Q: The target is 50S ribosomal protein L18 from flowering plants (Mesangiospermae), possibly just one domain of it: MATGTSHLLRLLLSCRKITAQVTTSTTNTIIAMASSSEQEFAKLCKAKLNRVPRRRNLWDSKIAYRVGEKLGDRLNEVGVCKVEIDVEEEVNRPVHYRKMVKPLFESVEFKGITVIGAEKLDF

The starting design is a 73-residue minibinder: HPRIREYAARLARRFGLSRDQRKLAEYLFKQALYDEDLATHEQWVRYEAQRKGFRDPEEFTRLFMAAVRLLLQ

In silico complex, binder last:
Amino acid sequence: MATGTSHLLRLLLSCRKITAQVTTSTTNTIIAMASSSEQEFAKLCKAKLNRVPRRRNLWDSKIAYRVGEKLGDRLNEVGVCKVEIDVEEEVNRPVHYRKMVKPLFESVEFKGITVIGAEKLDF
Amino acid sequence: HPRIREYAARLARRFGLSRDQRKLAEYLFKQALYDEDLATHEQWVRYEAQRKGFRDPEEFTRLFMAAVRLLLQ
């Protein structure tokens, strides 16, 4: 039983993928991850690579929402119901990324996971 | 990359990977060559090996990443 260790939700963003990871705050141990690069998204990402300019993102807000759903399910599987974000990191992201990742946080919360700090994000 | 199938086959024999597990290993090799931070990718490989029930996920991950480094040379 955890004795006060917090769980950190961190988003790793690039034009090619979005990856969400949840770690323990003290040991940086990964307890759950989800990524737009998982095999079930491969067909969608391939289609975008063939049809969009190379500098555009291979993922969008719909994919971000689905990544959050997977993360939420995996957090429920390990019994974690609360995660915390680094609000400073999130508010300092480029505006287009901040808008695109909002659905990820929403879907994590829809799965019953409290995202501590999400209430401080304005879009 | 022509060596991806070779390395995945070697790992499959050593760790007794199922057909689906071997395909996942090939996919993970392709991702390692594709604009990915190696430290983050190692964490992802370990997570997937554990989640998908690979035998000895830590040893699998160590040997997998050693093969990745050879592919990147």

How does it sit on the target?

A: All structures and binding effects here are computed rather than measured. On binder helix 2, Tyr27 and Gln31 hydrogen-bond to target Ser37. On helix 3, Gln43, Trp44 and Tyr47 cover a largely nonpolar target stretch from Ile30 to Ser35. Binder Glu48 and Arg51 lie near like charges, target Glu38 and Arg74 respectively. This is the first parent, the design to beat.

Q: Would the Pro2→His + Tyr27→Ser + Tyr47→Ala design bind less well than the parent?

A: No, it is predicted to bind about as well, and the parent stays. Position 2 makes no lasting contact either way. Ser27 only grazes target Gln39, where tyrosine lay against Gln39 and Ala42, and Ala47 meets target Ile31 instead of Ala32 and Met33. The binder shifts, and new packing by its Lys30, Gln31 and Thr40 may offset the lost rings.

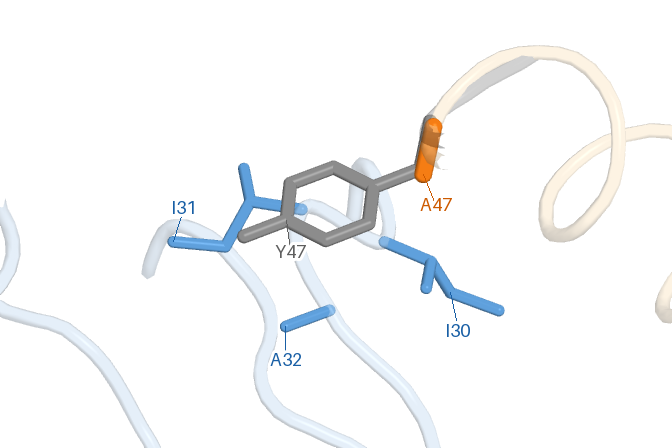
Tyr47→Ala near target Ile30, Ile31 and Ala32, with the old binder laid onto the new pose, the old side chain gray, the new orange and target residues blue. Each close-up shows one of several predicted models, with close polar atoms joined by dashes; some don't hold up in repeat predictions, and the text doesn't count them.

Q: Would Leu24→Lys + Gln43→Phe + Glu48→Asp hurt the binder's grip?

A: Yes, predicted binding weakens greatly, leaving no reliable pose. In the parent, Leu24 grazes target Gln39, Gln43 rests on target Ile30, and Glu48 neighbours target Glu38. The damage cannot be assigned to one substitution.

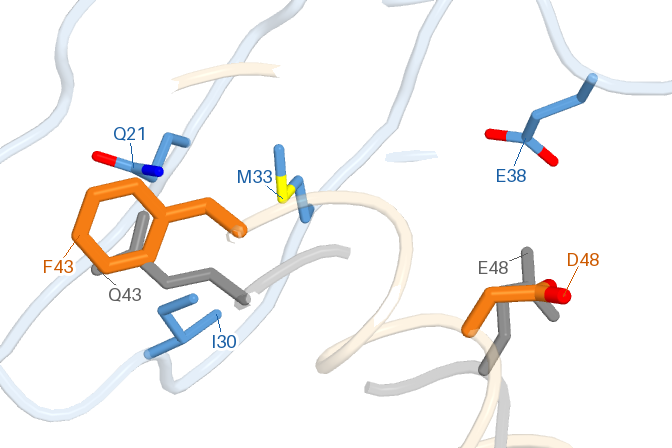
Gln43→Phe + Glu48→Asp with target Gln21, Ile30, Met33 and Glu38.

Q: What verdict would you give Tyr34→Asn + Asp35→Glu + Tyr47→His?

A: Very unfavourable; predicted binding drops and the placement becomes uncertain. Binder Tyr34 and Asp35 only brush target Arg16, while Tyr47 covers target Ala32 and Met33. A smaller, more polar histidine may suit that patch poorly, though the design with alanine there holds up.

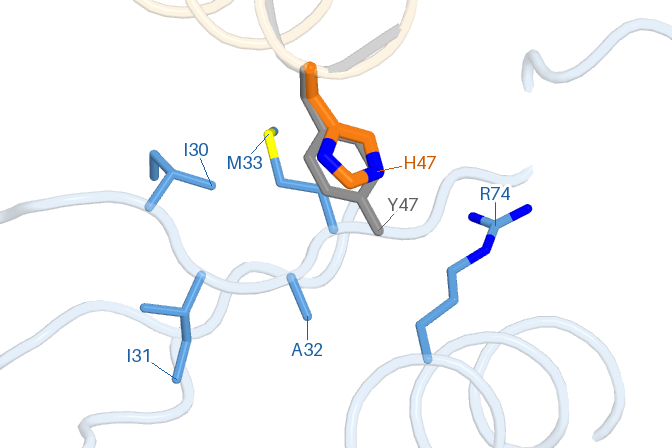
Tyr47→His laid onto the parent's pose, near target Ala32, Met33 and Arg74.

Q: Good or bad for binding: Thr40→Trp?

A: Good, by prediction, and this becomes the parent. On helix 3, threonine hardly reaches target Leu12. The broad indole spreads across target Arg10, Leu11, Leu12, Thr19 and Gln21, probably burying more surface.

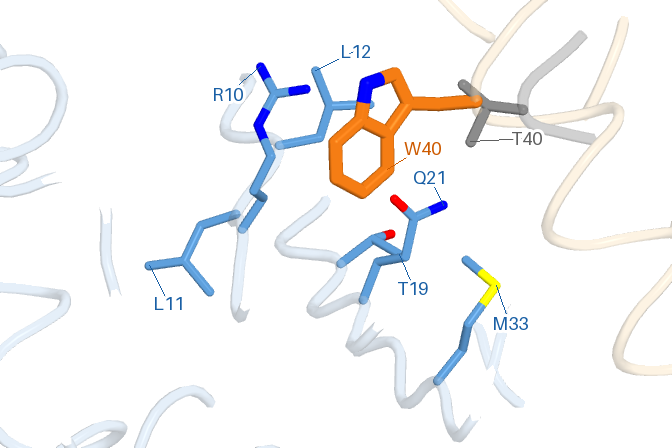
Thr40→Trp with target Arg10, Leu11, Leu12, Thr19 and Gln21.

Q: How's binding affected by Asp35→Trp + Gln43→Phe + Arg51→Gly?

A: Very negatively in the prediction, with no dependable pose. The parent has salt bridges from loop residue Asp35 to target Lys17 and from Arg51 to target Glu38. Removing those charges plausibly hurts, as might a bulky Phe43 beside target Ile30.

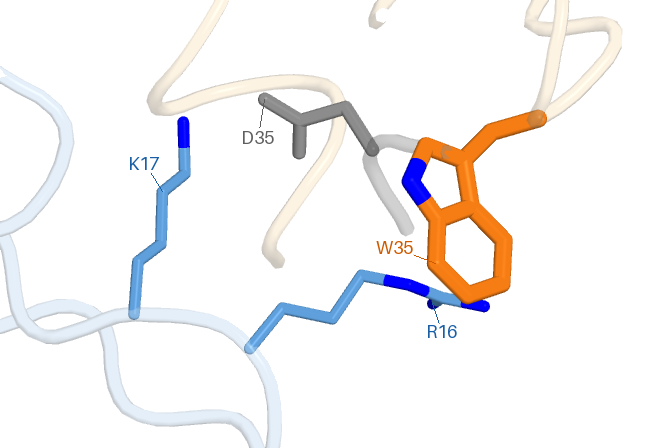
Asp35→Trp laid onto the parent's pose, beside target Arg16 and Lys17.

Q: Would Leu24→Thr + Leu28→Tyr + Trp40→Thr bind less well than the parent?

A: Yes, it is expected to bind less well. On helix 2, Thr24 gains a hydrogen bond to target Gln39, and Tyr28 just reaches target Ser37. But Thr40 keeps only target Leu12 from tryptophan's wide footprint, a loss that may outweigh those additions.

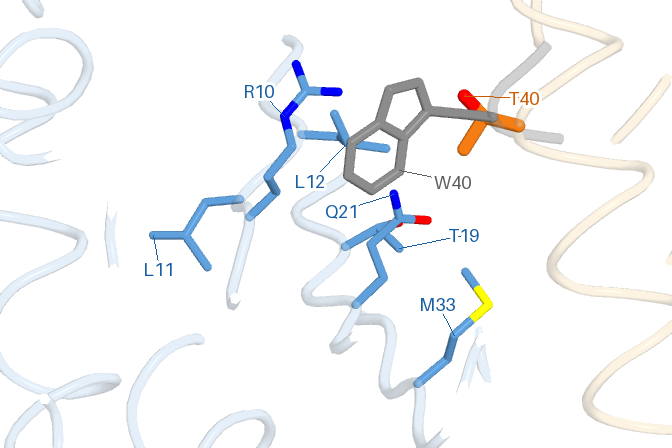
Trp40→Thr with target Arg10, Leu11, Leu12, Thr19 and Gln21.

Q: Would Trp44→Leu hurt the binder's grip?

A: Yes, modelled binding weakens sharply, and no convincing pose remains. Trp44 spans target Met33, Ala34, Ser35 and Glu38, and the smaller leucine presumably cannot fill that space in this parent.

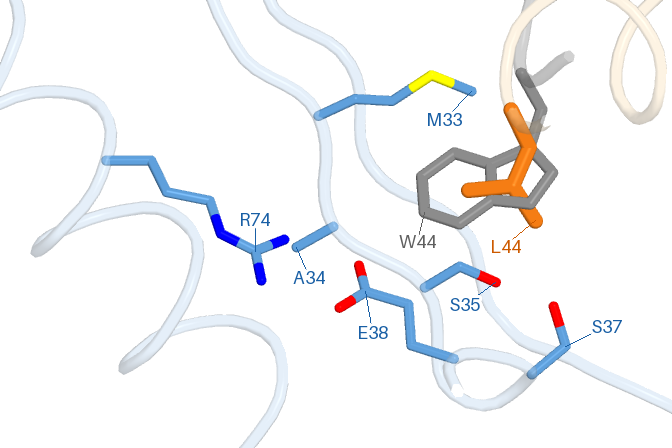
Trp44→Leu with target Met33, Ala34, Ser35 and Glu38.

Q: What is your verdict on Leu24→Gln + Tyr47→Met + Arg51→Gly?

A: Strongly unfavourable; computed binding falls and the pose is unresolved. Leu24 makes little contact, but Tyr47 covers target Ile30, Ala32 and Met33, and Arg51 pairs with target Glu38. Losing the ring or the charge could matter, and glycine may also loosen helix 3.

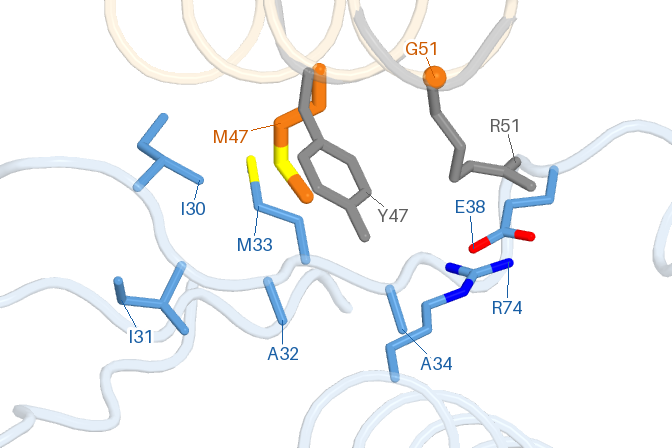
Tyr47→Met + Arg51→Gly laid onto the parent's pose, near target Ile30, Ala32, Met33, Glu38 and Arg74.

Q: Good or bad for binding: Leu28→Tyr + Trp40→Thr + Trp44→Leu?

A: Good in the prediction, making this the new parent. Tyr28 lies against target Glu38, where leucine had no stable contact. Thr40 touches target Leu12, Lys17 and Thr19, and Leu44 retains target Met33, Ser35 and Glu38. Binder Tyr27 adds a hydrogen bond to the target's Glu38 backbone, and Arg51 pairs with target Glu77.

Each of these substitutions has already appeared in a losing design. Perhaps shrinking both tryptophans together lets the helices settle differently, but no single change earns the credit.

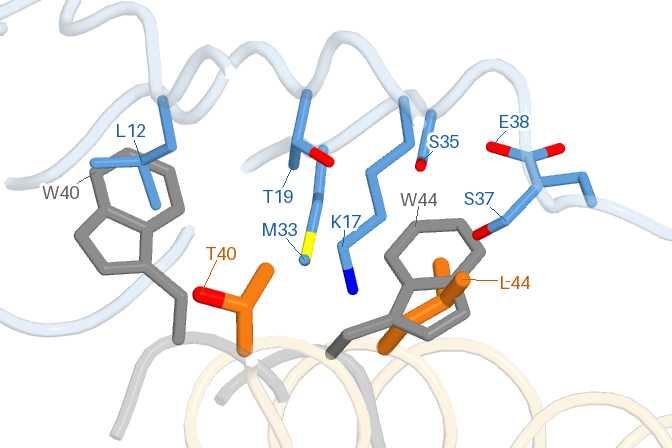
Trp40→Thr + Trp44→Leu with target Leu12, Lys17, Thr19, Met33, Ser35 and Glu38.

Q: How's binding affected by Tyr27→Gly + Tyr47→Ala + Arg51→Glu?

A: Very negatively, as modelled, with no trustworthy placement. Glycine removes the side chain that bonds to the target backbone at Ser37 and Glu38. Alanine removes the ring covering target Ala32, Met33 and Arg74, and glutamate reverses the charge facing target Glu77. Any of these could contribute.

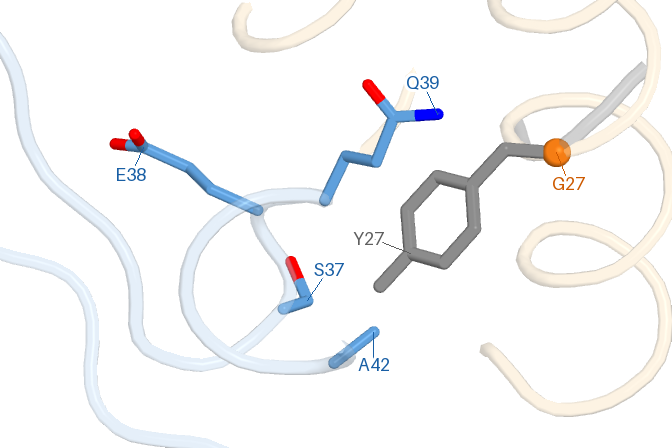
Tyr27→Gly laid onto the parent's pose, near target Ser37, Glu38, Gln39 and Ala42.

Q: Would the Leu44→Lys design bind less well than the parent?

A: Yes, far less well by prediction, and it finds no clear pose. Although target Glu38 is nearby, leucine also sits against target Met33 and Ser35. Burying a charge there probably costs more than any salt bridge could repay.

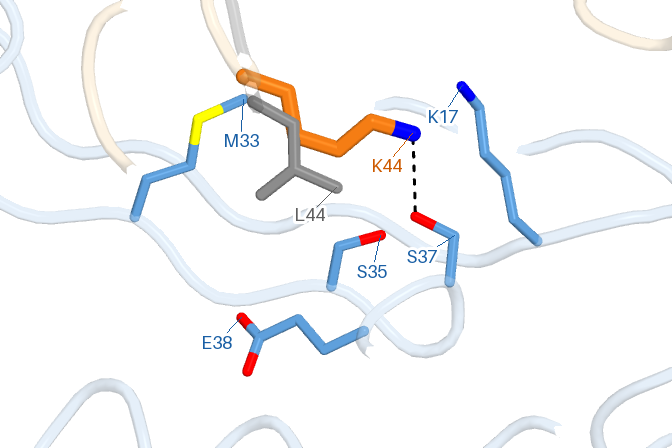
Leu44→Lys with target Met33, Ser35 and Glu38.

Q: Would Tyr34→Glu hurt the binder's grip?

A: No, predicted binding holds steady, and the parent stays. This helix 2 position keeps its backbone hydrogen bond to target Arg16 and adds a salt bridge to it. Competition from water may explain why the new pair brings no clear gain.

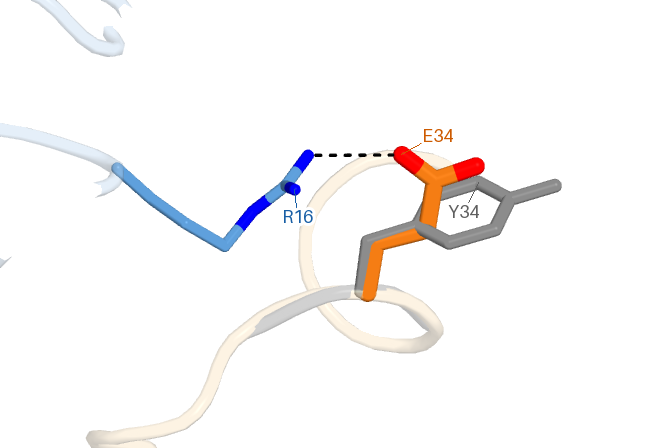
Tyr34→Glu beside target Arg16.

Q: What verdict would you give Tyr34→Glu + Gln43→Ala + Leu44→Trp?

A: Unfavourable; expected binding falls a long way. Glu34 is neutral alone, so suspicion falls on the others. Ala43 loses the hydrogen bond to target Gln21 and most contact with target Ile30 and Met33. Trp44 adds target Ala34, but binder Tyr27 loses its hold on target Glu38, suggesting that the bulk displaces helix 2.

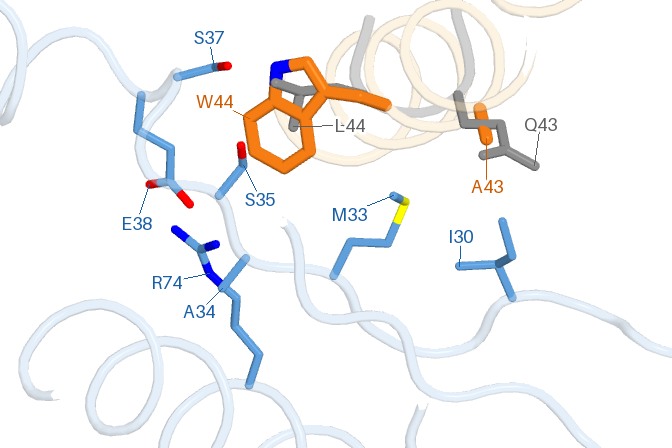
Leu44→Trp + Gln43→Ala with target Ile30, Met33, Ala34 and Glu38.

Q: Good or bad for binding: Ala9→Glu + Gln43→Ile + Leu44→Trp?

A: Very bad, as computed. Position 9, on helix 1, has no persistent target contact. Ile43 preserves packing against target Ile30 and Met33 but cannot hydrogen-bond to target Gln21. With Trp44 present, binder Tyr27 loses its bonds to the target backbone at Ser37 and Glu38. Again, the cause could be crowding, the missing glutamine, or both.

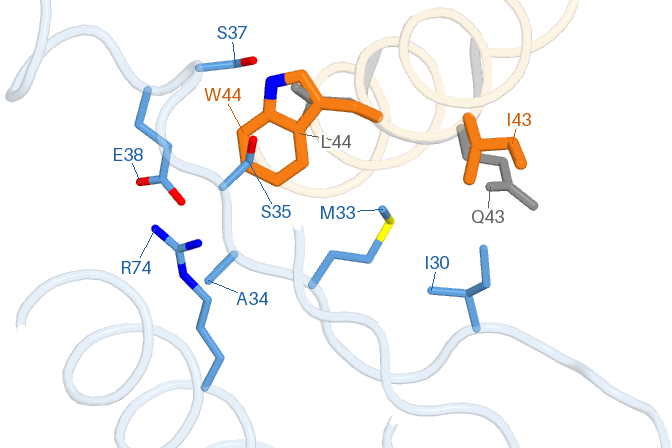
Leu44→Trp + Gln43→Ile with target Ile30, Met33, Ser37 and Glu38.

Q: How's binding affected by Leu24→Thr?

A: Positively, in the prediction, and this becomes the parent. Leucine merely rests against target Gln39, whereas threonine hydrogen-bonds to it, a likely better match for a polar partner. Binder Tyr28 also gains packing and a backbone bond at target Gln39, while Arg51 switches from target Glu77 to Glu40.

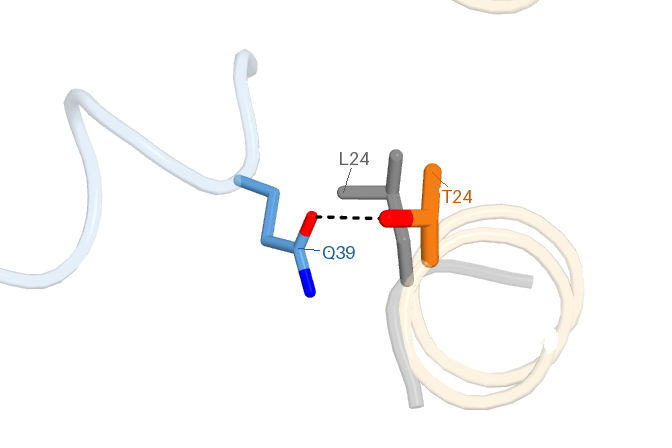
Leu24→Thr beside target Gln39.

Q: Would the Tyr28→His design bind less well than the parent?

A: Yes, it is predicted to bind less well. Tyrosine lies along target Glu38 and Gln39 and bonds to the latter's backbone. Histidine, apparently too short to do the same, only skims target Ser37. Binder Lys52 also loses its hydrogen bond to target Gln39.

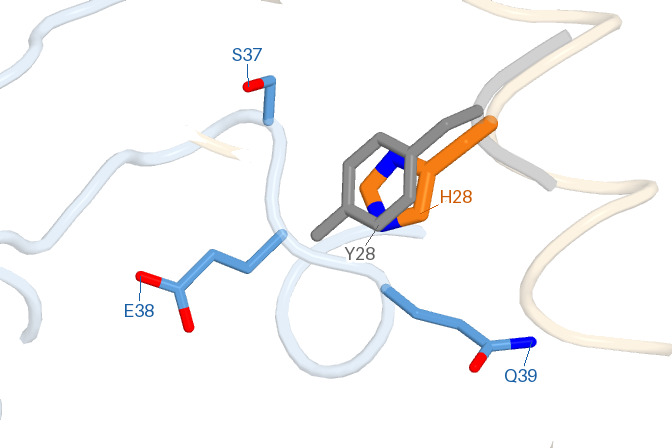
Tyr28→His with target Ser37, Glu38 and Gln39.

Q: Would Glu36→Asp hurt the binder's grip?

A: No, it improves the modelled grip and is carried forward. In the loop between helices 2 and 3, aspartate keeps glutamate's hydrogen bond to target Ser14 and adds bonds to the target backbone at Cys15 and Arg16. The shorter side chain seems to place the same charge more precisely.

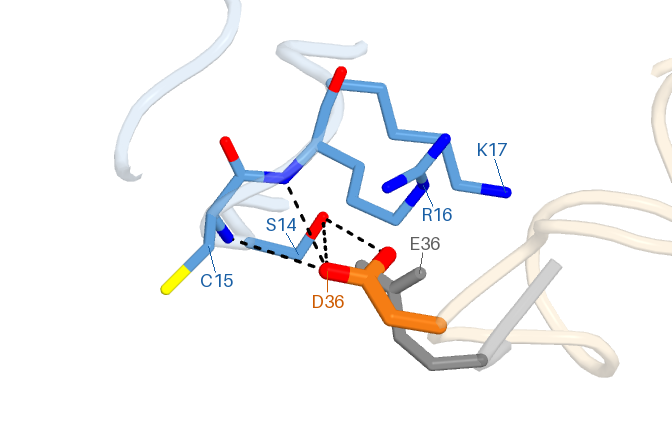
Glu36→Asp with target Ser14, Cys15, Arg16 and Lys17.

Q: What is your verdict on Leu44→Ala?

A: Highly unfavourable; predicted binding drops steeply. Leucine's packing on target Met33, Ser35 and Glu38 dwindles to a faint touch on Met33. Binder Tyr28 also loses target Glu38 and Gln39, so underfilling this site appears to unsettle the neighbouring helix.

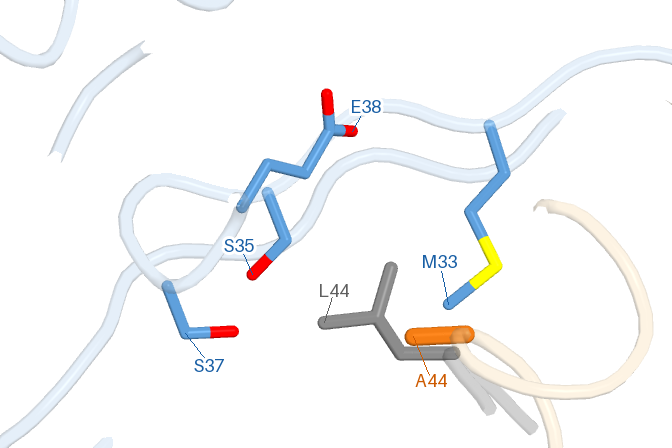
Leu44→Ala with target Met33, Ser35 and Glu38.

Q: Good or bad for binding: Asp36→Gln?

A: Bad, by prediction. Glutamine keeps none of aspartate's bonds to target Ser14, Cys15 and Arg16, and binder Asp37 loses its backbone bond to target Lys17. A longer, neutral side chain probably fits this basic loop poorly.

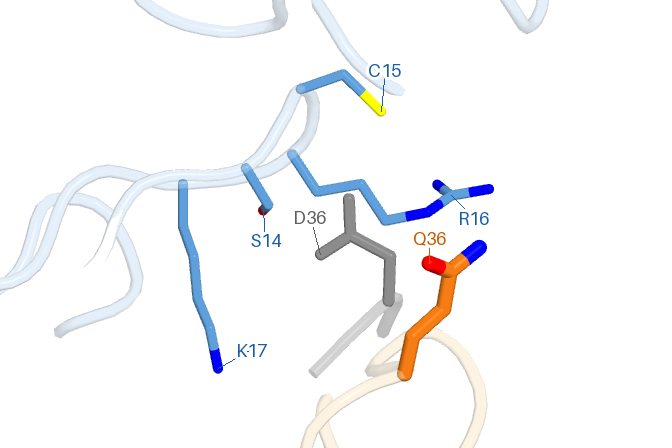
Asp36→Gln with target Ser14, Cys15, Arg16 and Lys17.

Q: Which design is best overall?

A: The one carrying Leu24→Thr + Leu28→Tyr + Glu36→Asp + Trp44→Leu, with position 40 back at threonine. It is predicted to bind far better than the start, with a confidently modelled interface. Its sequence is: HPRIREYAARLARRFGLSRDQRKTAEYYFKQALYDDDLATHEQLVRYEAQRKGFRDPEEFTRLFMAAVRLLLQ

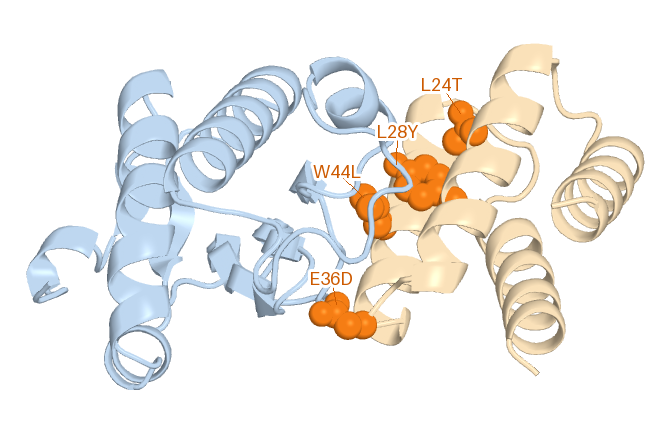
The final complex, with the target pale blue, the binder pale orange and side chains that differ from the start as orange spheres.

Q: What does this target want from a binder?

A: On helix 2, the predictions favour tyrosines at 27 and 28, long enough to pack and bond along target Ser37 to Gln39, with a small polar Thr24 beside them. In the binder's loop, they favour a short, acidic Asp36 against target Ser14 to Arg16.

On helix 3, they favour a medium-sized nonpolar Leu44 against target Met33, when accompanied by Tyr28 and Thr40. The best design also keeps Gln43 and Tyr47 over that patch, and salt bridges from Asp35 and Arg51, though none of these, nor Tyr27, is tested alone.

The predictions argue against lysine or alanine at 44, histidine at 28 and glutamine at 36. They also caution against judging size in isolation: whether tryptophan belongs at 40 or 44 appears to depend on its neighbours.